# A nanobody against the sigma 54 modulation protein

The target is the sigma 54 modulation protein / S30EA ribosomal protein from Rhodobacterales.

Target sequence, possibly a single domain: MQIQVNTDNFIHGDERVIEVAKAAVLNDLGHMDERLTRIEVHLKDQNAEKHGPDHILCTIEARPRGMDPMSAHHGAADIQAALKGSAKKLRTRLSSVFEKASAHR

Starting nanobody, numbered sequentially along the chain: QLQLVESGGGLVQAGGSMRLSCAASGSISNKDMGWHRQAPGKQRELVAAILKLPIVYDDSVKGRFTISRDNTKNTVYLQMNSLKVEDTAVYYCARISFPGGWLRFYWGQGTQVTVSS

Modelled complex:
């Protein structure tokens, strides 16, 4: 599967951000590598001044082979927590869909 | 490509400790490396990984397992403490690669770890 990381103007997609995104995808989605073609990670700062909690929004979109794309999102106070929450939610959704597909084989 | 050979597996009692080793046929410097495990009837899942910056642990092993590397010996280690019956699996060493953003795994042959109660 291909992994792409996109950020908004207030989150620089530097090496640290990319490595934390790889870690989150690897941890929760890595075992699905053969069943996914693409993972798109989107990071957005909903409040550039950092005055509210959960101002970092992560959305992860997965593209399963032969299926429509699916996504999940999670807001958190920092980039790592937003990534982890989004990846876990997407894992749960993808696992459910893949289990249904395997039951029909 | 890089060949990986796991060793150190076997039978251990619950609460015990075990250290796995992964000998690589070439340099592992600047390579992402990891350990995965596969229990009977389950998918192969990440246990721990050393990436360029972060070290990653599955939540089920945090505080009990430690991944480390010795680049001079081209070897990756997994120290497993406070072992549980649920840790019973075949453990695989992996090189983890992201060529052009594409996730790829290069697996060893695996070593069996059996935790008895």
């Amino acid at each position: 599967m291909q992994i792409q990381v996109n950020t908004d103007n207030f989150i620089h997609g530097d090496e640290r951000v990319i490595e934390v995104a790889k870690a989150a995808v690897l941890n929760d989605l890595g075992h699905m590598d053969e069943r996914l073609t693409r993972i798109e990670v989107h990071l957005k700062d909903q409040n550039a001044e950092k005055h509210g909690p959960d101002h970092i929004l992560c959305t992860i979109e997965a593209r399963p082979r032969g299926m429509d794309p699916m996504s999940a999102h999670h807001g958190a106070a920092d980039i790592q927590a937003a990534l982890k929450g989004s990846a876990k939610k997407l894992r749960t959704r993808l696992s459910s869909v893949f289990e249904k597909a395997s039951a029909h084989r | 490509q890089l060949q990986l050979v796991e060793s150190g597996g076997g039978l251990v009692q619950a609460g015990g400790s075990m250290r796995l080793s992964c000998a690589a046929s070439g340099s592992i410097s600047n390579k992402d490396m990891g350990w995965h495990r596969q229990a009977p009837g389950k998918q192969r899942e990440l246990v721990a990984a050393i990436l360029k910056l972060p070290i990653v642990y599955d939540d089920s092993v945090k505080g009990r397992f430690t991944i480390s590397r010795d680049n001079t010996k081209n070897t990756v280690y997994l120290q497993m403490n406070s072992l549980k019956v649920e840790d019973t699996a075949v453990y695989y060493c992996a090189r983890i690669s992201f060529p052009g953003g594409w996730l790829r795994f290069y697996w060893g042959q695996g070593t069996q770890v059996t935790v008895s109660s």

All structures and outcomes here are computed, so each verdict reflects a prediction rather than a measured affinity.

## CDR3 at the target's N-terminus and Leu26

Trial 1 puts tyrosine in place of Leu103, a binder CDR3 residue that rests against target Met1 and shares a backbone hydrogen bond with it. The change is predicted to destabilize the complex severely, so leucine stays. The variant cannot be placed reliably on the target, perhaps because a rigid ring fits this site poorly.

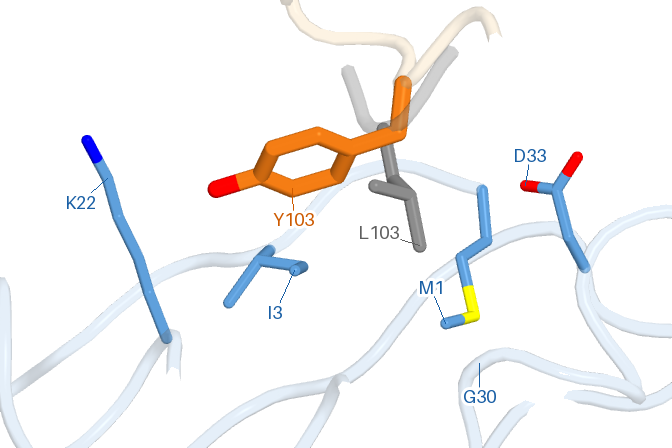
Tyrosine (orange) in place of Leu103 (gray), laid onto the earlier design's pose, with target Met1, Ile3, Lys22 and Asp33 in blue. Dashes in these pictures mark polar contacts in a single prediction; a bond that most other predictions lack is treated as absent in the text.

Trial 2 tests isoleucine in place of Trp102, which lies against target Met1 and Gln2. With this swap the nanobody ends up a stronger predicted binder and becomes the best design so far. Ile102 touches only Gln2, and binder Glu45 loses contact with target His31. These losses do not explain the gain, though the large indole appears dispensable.

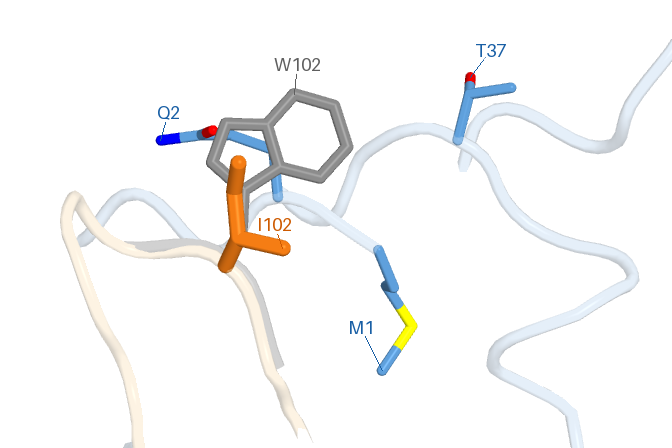
Isoleucine in place of Trp102, with target Met1, Gln2 and Thr37.

Trial 3 introduces tyrosine in place of Ile96, a CDR3 residue touching target Leu26. Predicted binding suffers, and the change is dropped. Tyrosine still meets Leu26, so the cost may lie in how a larger, partly polar side chain fits against that aliphatic partner.

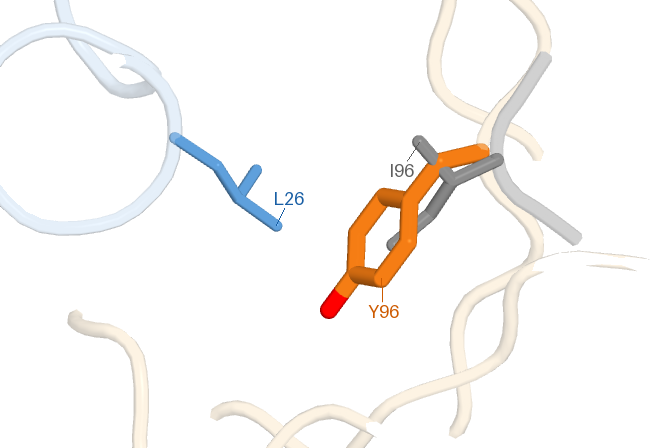
Tyrosine in place of Ile96, with target Leu26.

Trial 4 probes the same contact with target Leu26, using threonine in place of Ile96. This variant is expected to bind far more weakly than the best design so far, which keeps Ile96. No dependable binding arrangement emerges. Threonine branches like isoleucine but is smaller and carries a hydroxyl, probably a poor match for leucine.

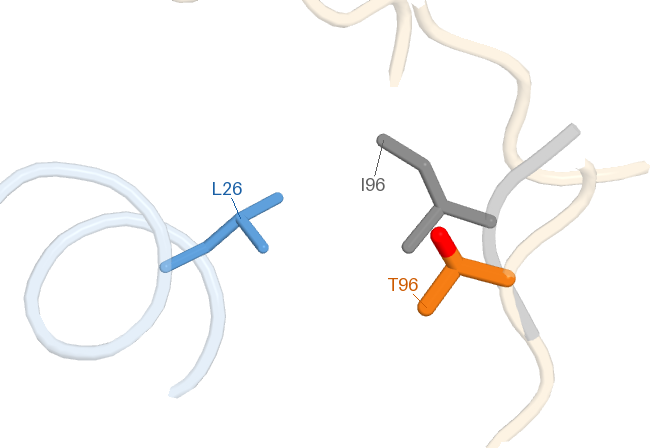
Threonine in place of Ile96, with target Leu26.

Trial 5 puts valine in place of Leu103, whose backbone hydrogen-bonds to that of target Met1. The change greatly destabilizes the modelled complex and is discarded. The binder's position becomes uncertain. Valine is nonpolar too, which suggests that leucine's length and shape matter.

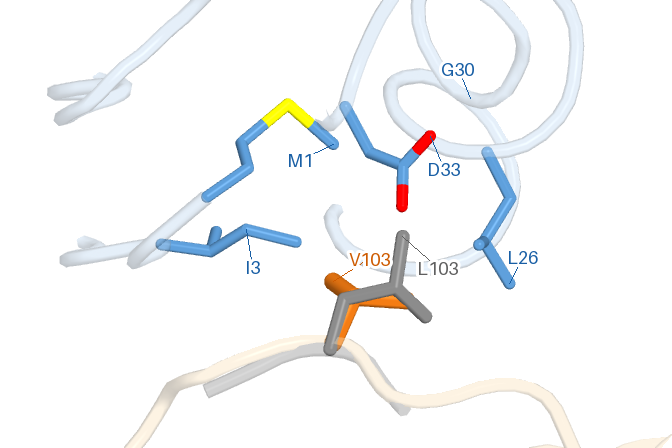
Valine in place of Leu103, with target Met1, Ile3, Leu26 and Asp33.

## CDR2 and CDR3 around the target helix

Trial 6 moves to CDR2, with histidine in place of Pro54, which sits against Glu19 on a target helix. The nanobody ends up a much weaker predicted binder, so proline remains. There is no trustworthy pose to inspect, but a polar ring may be awkward against this part of the helix.

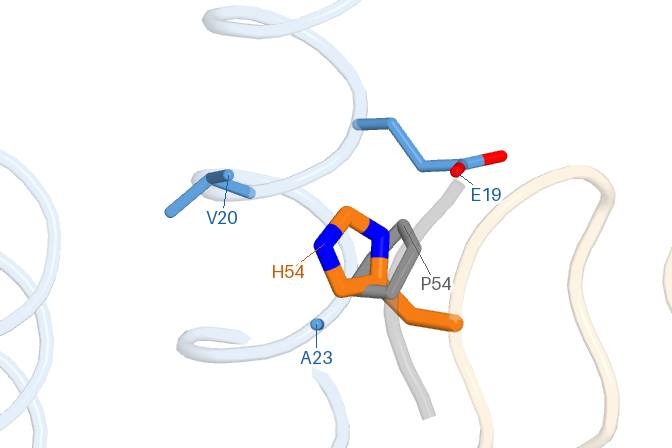
Histidine in place of Pro54, with target Glu19, Val20 and Ala23.

Trial 7 tests glycine in place of Asp58, a CDR2 residue that only grazes target Asn27. Computed binding suffers, and aspartate is kept. Glycine grazes Asn27 too, so direct contacts offer no explanation. The lost negative charge might matter, since neighboring binder Asp59 pairs with target Lys84 and Lys88.

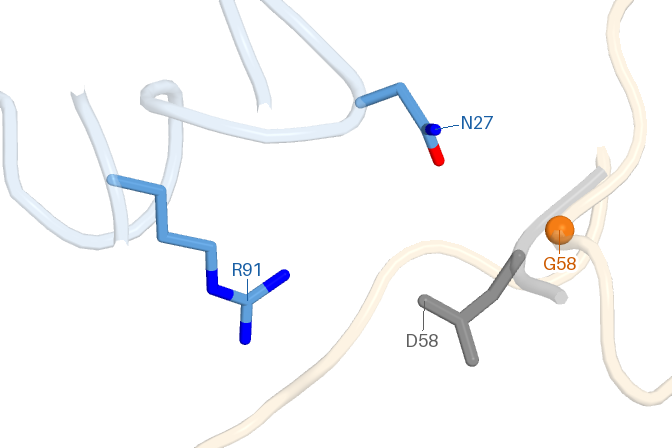
Glycine in place of Asp58, with target Asn27 and Arg91.

Trial 8 introduces phenylalanine in place of Leu103, the CDR3 backbone partner of target Met1. The variant is predicted to bind far more weakly than the best design so far and is set aside. Its placement is unreliable. Phenylalanine lacks tyrosine's hydroxyl, so shape seems a likelier problem here than polarity.

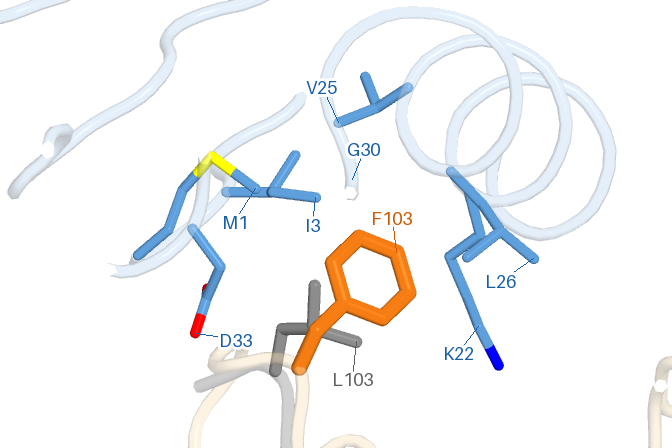
Phenylalanine in place of Leu103, with target Met1, Ile3, Lys22, Val25 and Leu26.

Trial 9 puts isoleucine in place of Pro54, the CDR2 residue against target Glu19. The change stabilizes the predicted complex and is carried forward with Ile102. Ile54 keeps the Glu19 contact and reaches target Val20. Nearby, binder Leu53 gains a backbone hydrogen bond to Glu19, while binder Leu51 loses contact with target Lys22. Nonpolar packing on Val20 and a backbone freed from proline's ring plausibly help, although the histidine result suggests that removing proline is not enough.

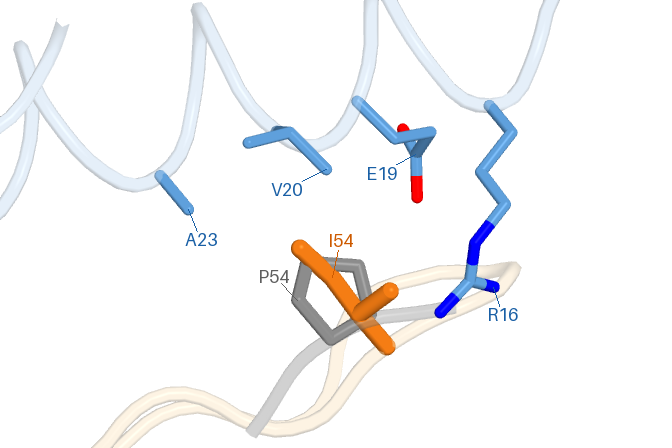
Isoleucine in place of Pro54, with target Arg16, Glu19, Val20 and Ala23.

Trial 10 tests tyrosine in place of Leu103 on this updated design, where leucine still shares a backbone hydrogen bond with target Met1. The nanobody ends up a far weaker predicted binder, and leucine stays. Yet tyrosine keeps that bond, touches target Met1, Ile3, Lys22 and Leu26, and hydrogen-bonds to the Lys22 backbone. Binder Asp32 also gains a salt bridge to Lys22, and binder Ile102 reaches Met1. The contacts do not explain the loss, and they show that a busier interface need not be a better one.

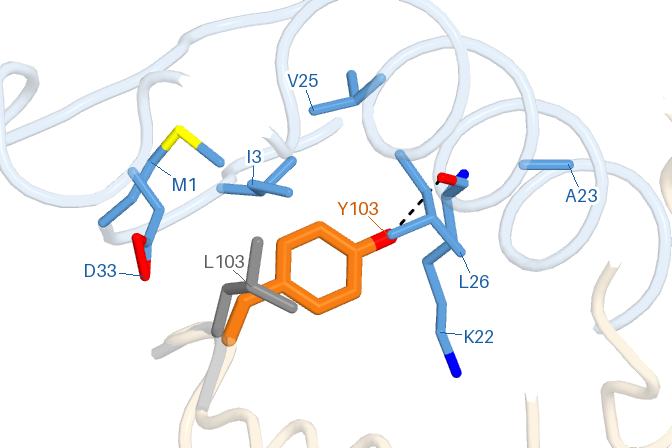
Tyrosine in place of Leu103, with target Met1, Ile3, Lys22 and Leu26.

## Around target Lys22 and Ala23

Trial 11 introduces asparagine in place of Leu51, a CDR2 residue resting on target Ala23. Modelled binding suffers heavily, and the change is dropped. No reliable pose results. A polar amide is probably ill suited to covering alanine's methyl group, which offers it no hydrogen bond.

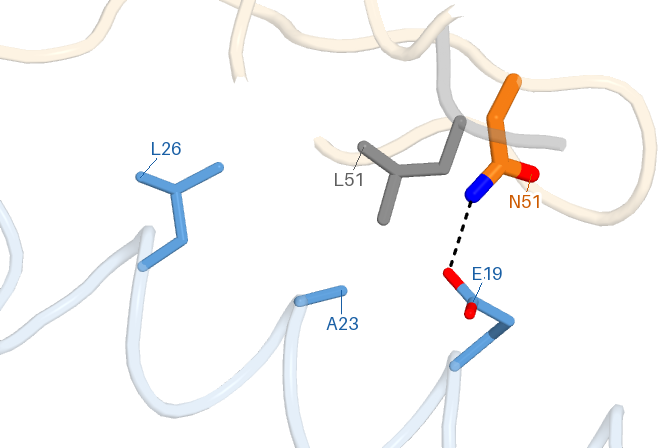
Asparagine in place of Leu51, with target Glu19, Ala23 and Leu26.

Trial 12 puts proline in place of Phe98, which extends from CDR3 onto target Ile3 and Lys22. Much weaker binding is expected than for the best design so far, so phenylalanine remains. Proline loses Ile3 and only brushes Lys22. Binder Asp32 gains a salt bridge to Lys22 and binder Leu103 reaches Ile3, but these apparently cannot replace a ring spanning strand and helix. Proline may also distort the loop.

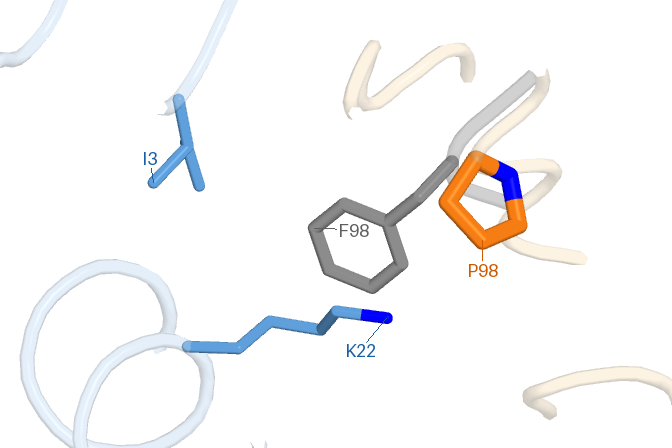
Proline in place of Phe98, with target Ile3 and Lys22.

Trial 13 tests leucine in place of Val56, another CDR2 contact for target Ala23. The change destabilizes the computed complex and is not kept. Leucine touches both Ala23 and target Asn27. Its extra reach may crowd the helix where the compact valine fits.

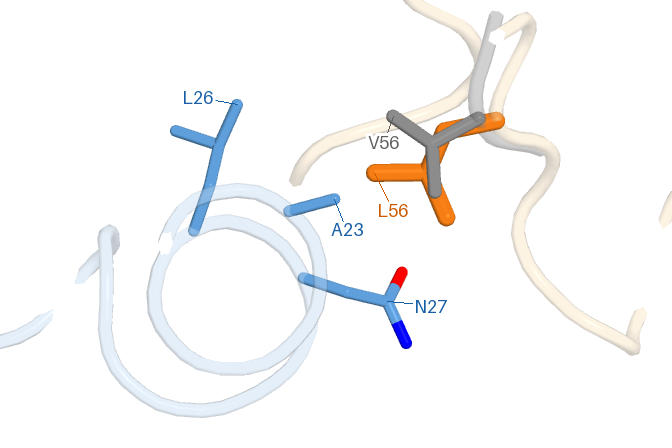
Leucine in place of Val56, with target Ala23, Leu26 and Asn27.

Trial 14 introduces phenylalanine in place of Leu51, which lies on target Ala23. The nanobody ends up a stronger predicted binder, and Phe51 joins Ile54 and Ile102 in the best design so far. The ring keeps the Ala23 contact, while backbone hydrogen bonds appear between binder Leu53 and target Arg16, and between binder Ile54 and target Glu19. The larger nonpolar group may help indirectly, by seating CDR2 better on the helix.

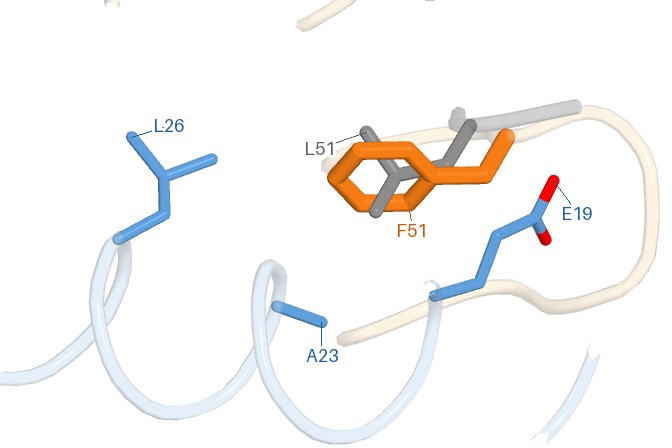
Phenylalanine in place of Leu51, with target Glu19, Ala23 and Leu26.

## Charged residues of CDR2

Trial 15 puts valine in place of Lys52, which lies against target Glu15, forms a salt bridge with it, and makes a backbone hydrogen bond to target Glu19. Predicted binding is essentially unaffected, and lysine is retained. Valine loses Glu15 but keeps the backbone bond. Binder Phe51 gains contact with Glu19, and binder Leu53 loses its bond to target Arg16. The salt bridge may contribute little, or the new packing may offset its loss.

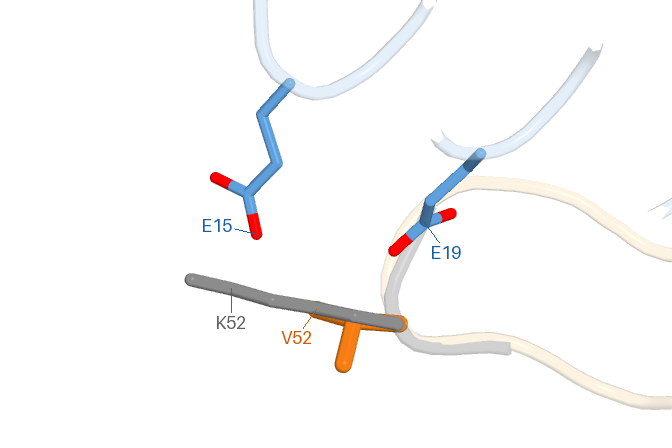
Valine in place of Lys52, with target Glu15 and Glu19.

Trial 16 tests tyrosine in place of Asp58, which has only glancing contact with target Asn27. The variant is expected to bind far more weakly than the best design so far and is discarded. Tyrosine likewise just skims Asn27. Binder Phe51 gains contact with target Glu19, but framework Glu45 of the binder loses its salt bridge to target Arg91. Lost charge could account for both results at position 58, with tyrosine's bulk perhaps disturbing the framework contact as well.

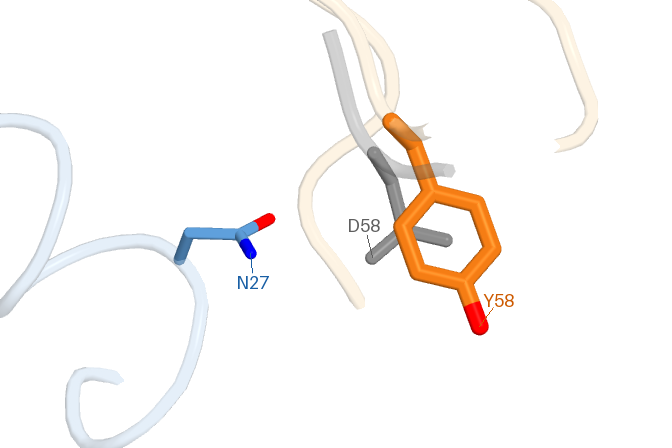
Tyrosine in place of Asp58, with target Asn27.

## The whole interface

The overall best design comes from trial 14, with phenylalanine in place of Leu51, isoleucine in place of Pro54 and isoleucine in place of Trp102. It is predicted to bind far better than the starting nanobody, and its interface is modelled with confidence.

Final sequence: QLQLVESGGGLVQAGGSMRLSCAASGSISNKDMGWHRQAPGKQRELVAAIFKLIIVYDDSVKGRFTISRDNTKNTVYLQMNSLKVEDTAVYYCARISFPGGILRFYWGQGTQVTVSS

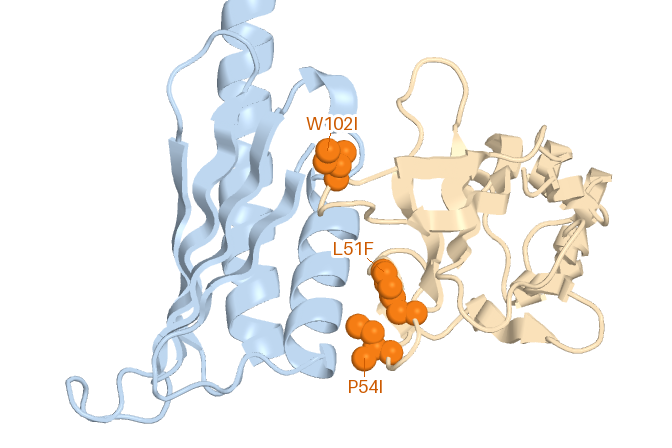
The final complex, with the target pale blue, the binder pale orange, and binder Phe51, Ile54 and Ile102 as orange spheres.

Along the target helix, the predictions favor nonpolar CDR2 side chains of particular sizes: phenylalanine at 51 and compact valine at 56 over target Ala23, and isoleucine at 54 against target Glu19 and Val20. Binder residues 52 to 54 make backbone hydrogen bonds to Glu19, and position 52 accepts lysine or valine.

In CDR3, they favor backbone pairing of Gly101 and Leu103 with target Ile3 and Met1, respectively. Isoleucine is preferred at 96, against target Leu26, and at 102, against target Gln2, while Phe98 covers target Ile3 and Lys22. The best design also keeps salt bridges from binder Glu45 to target Arg91 and from binder Asp59 to target Lys84 and Lys88, though no trial changes either acid.

The predictions argue against the polar replacements tried at binder positions 51, 54 and 96, leucine at 56, proline at 98, and valine or aromatic rings at 103. They also favor keeping Asp58, despite how little of the target it touches.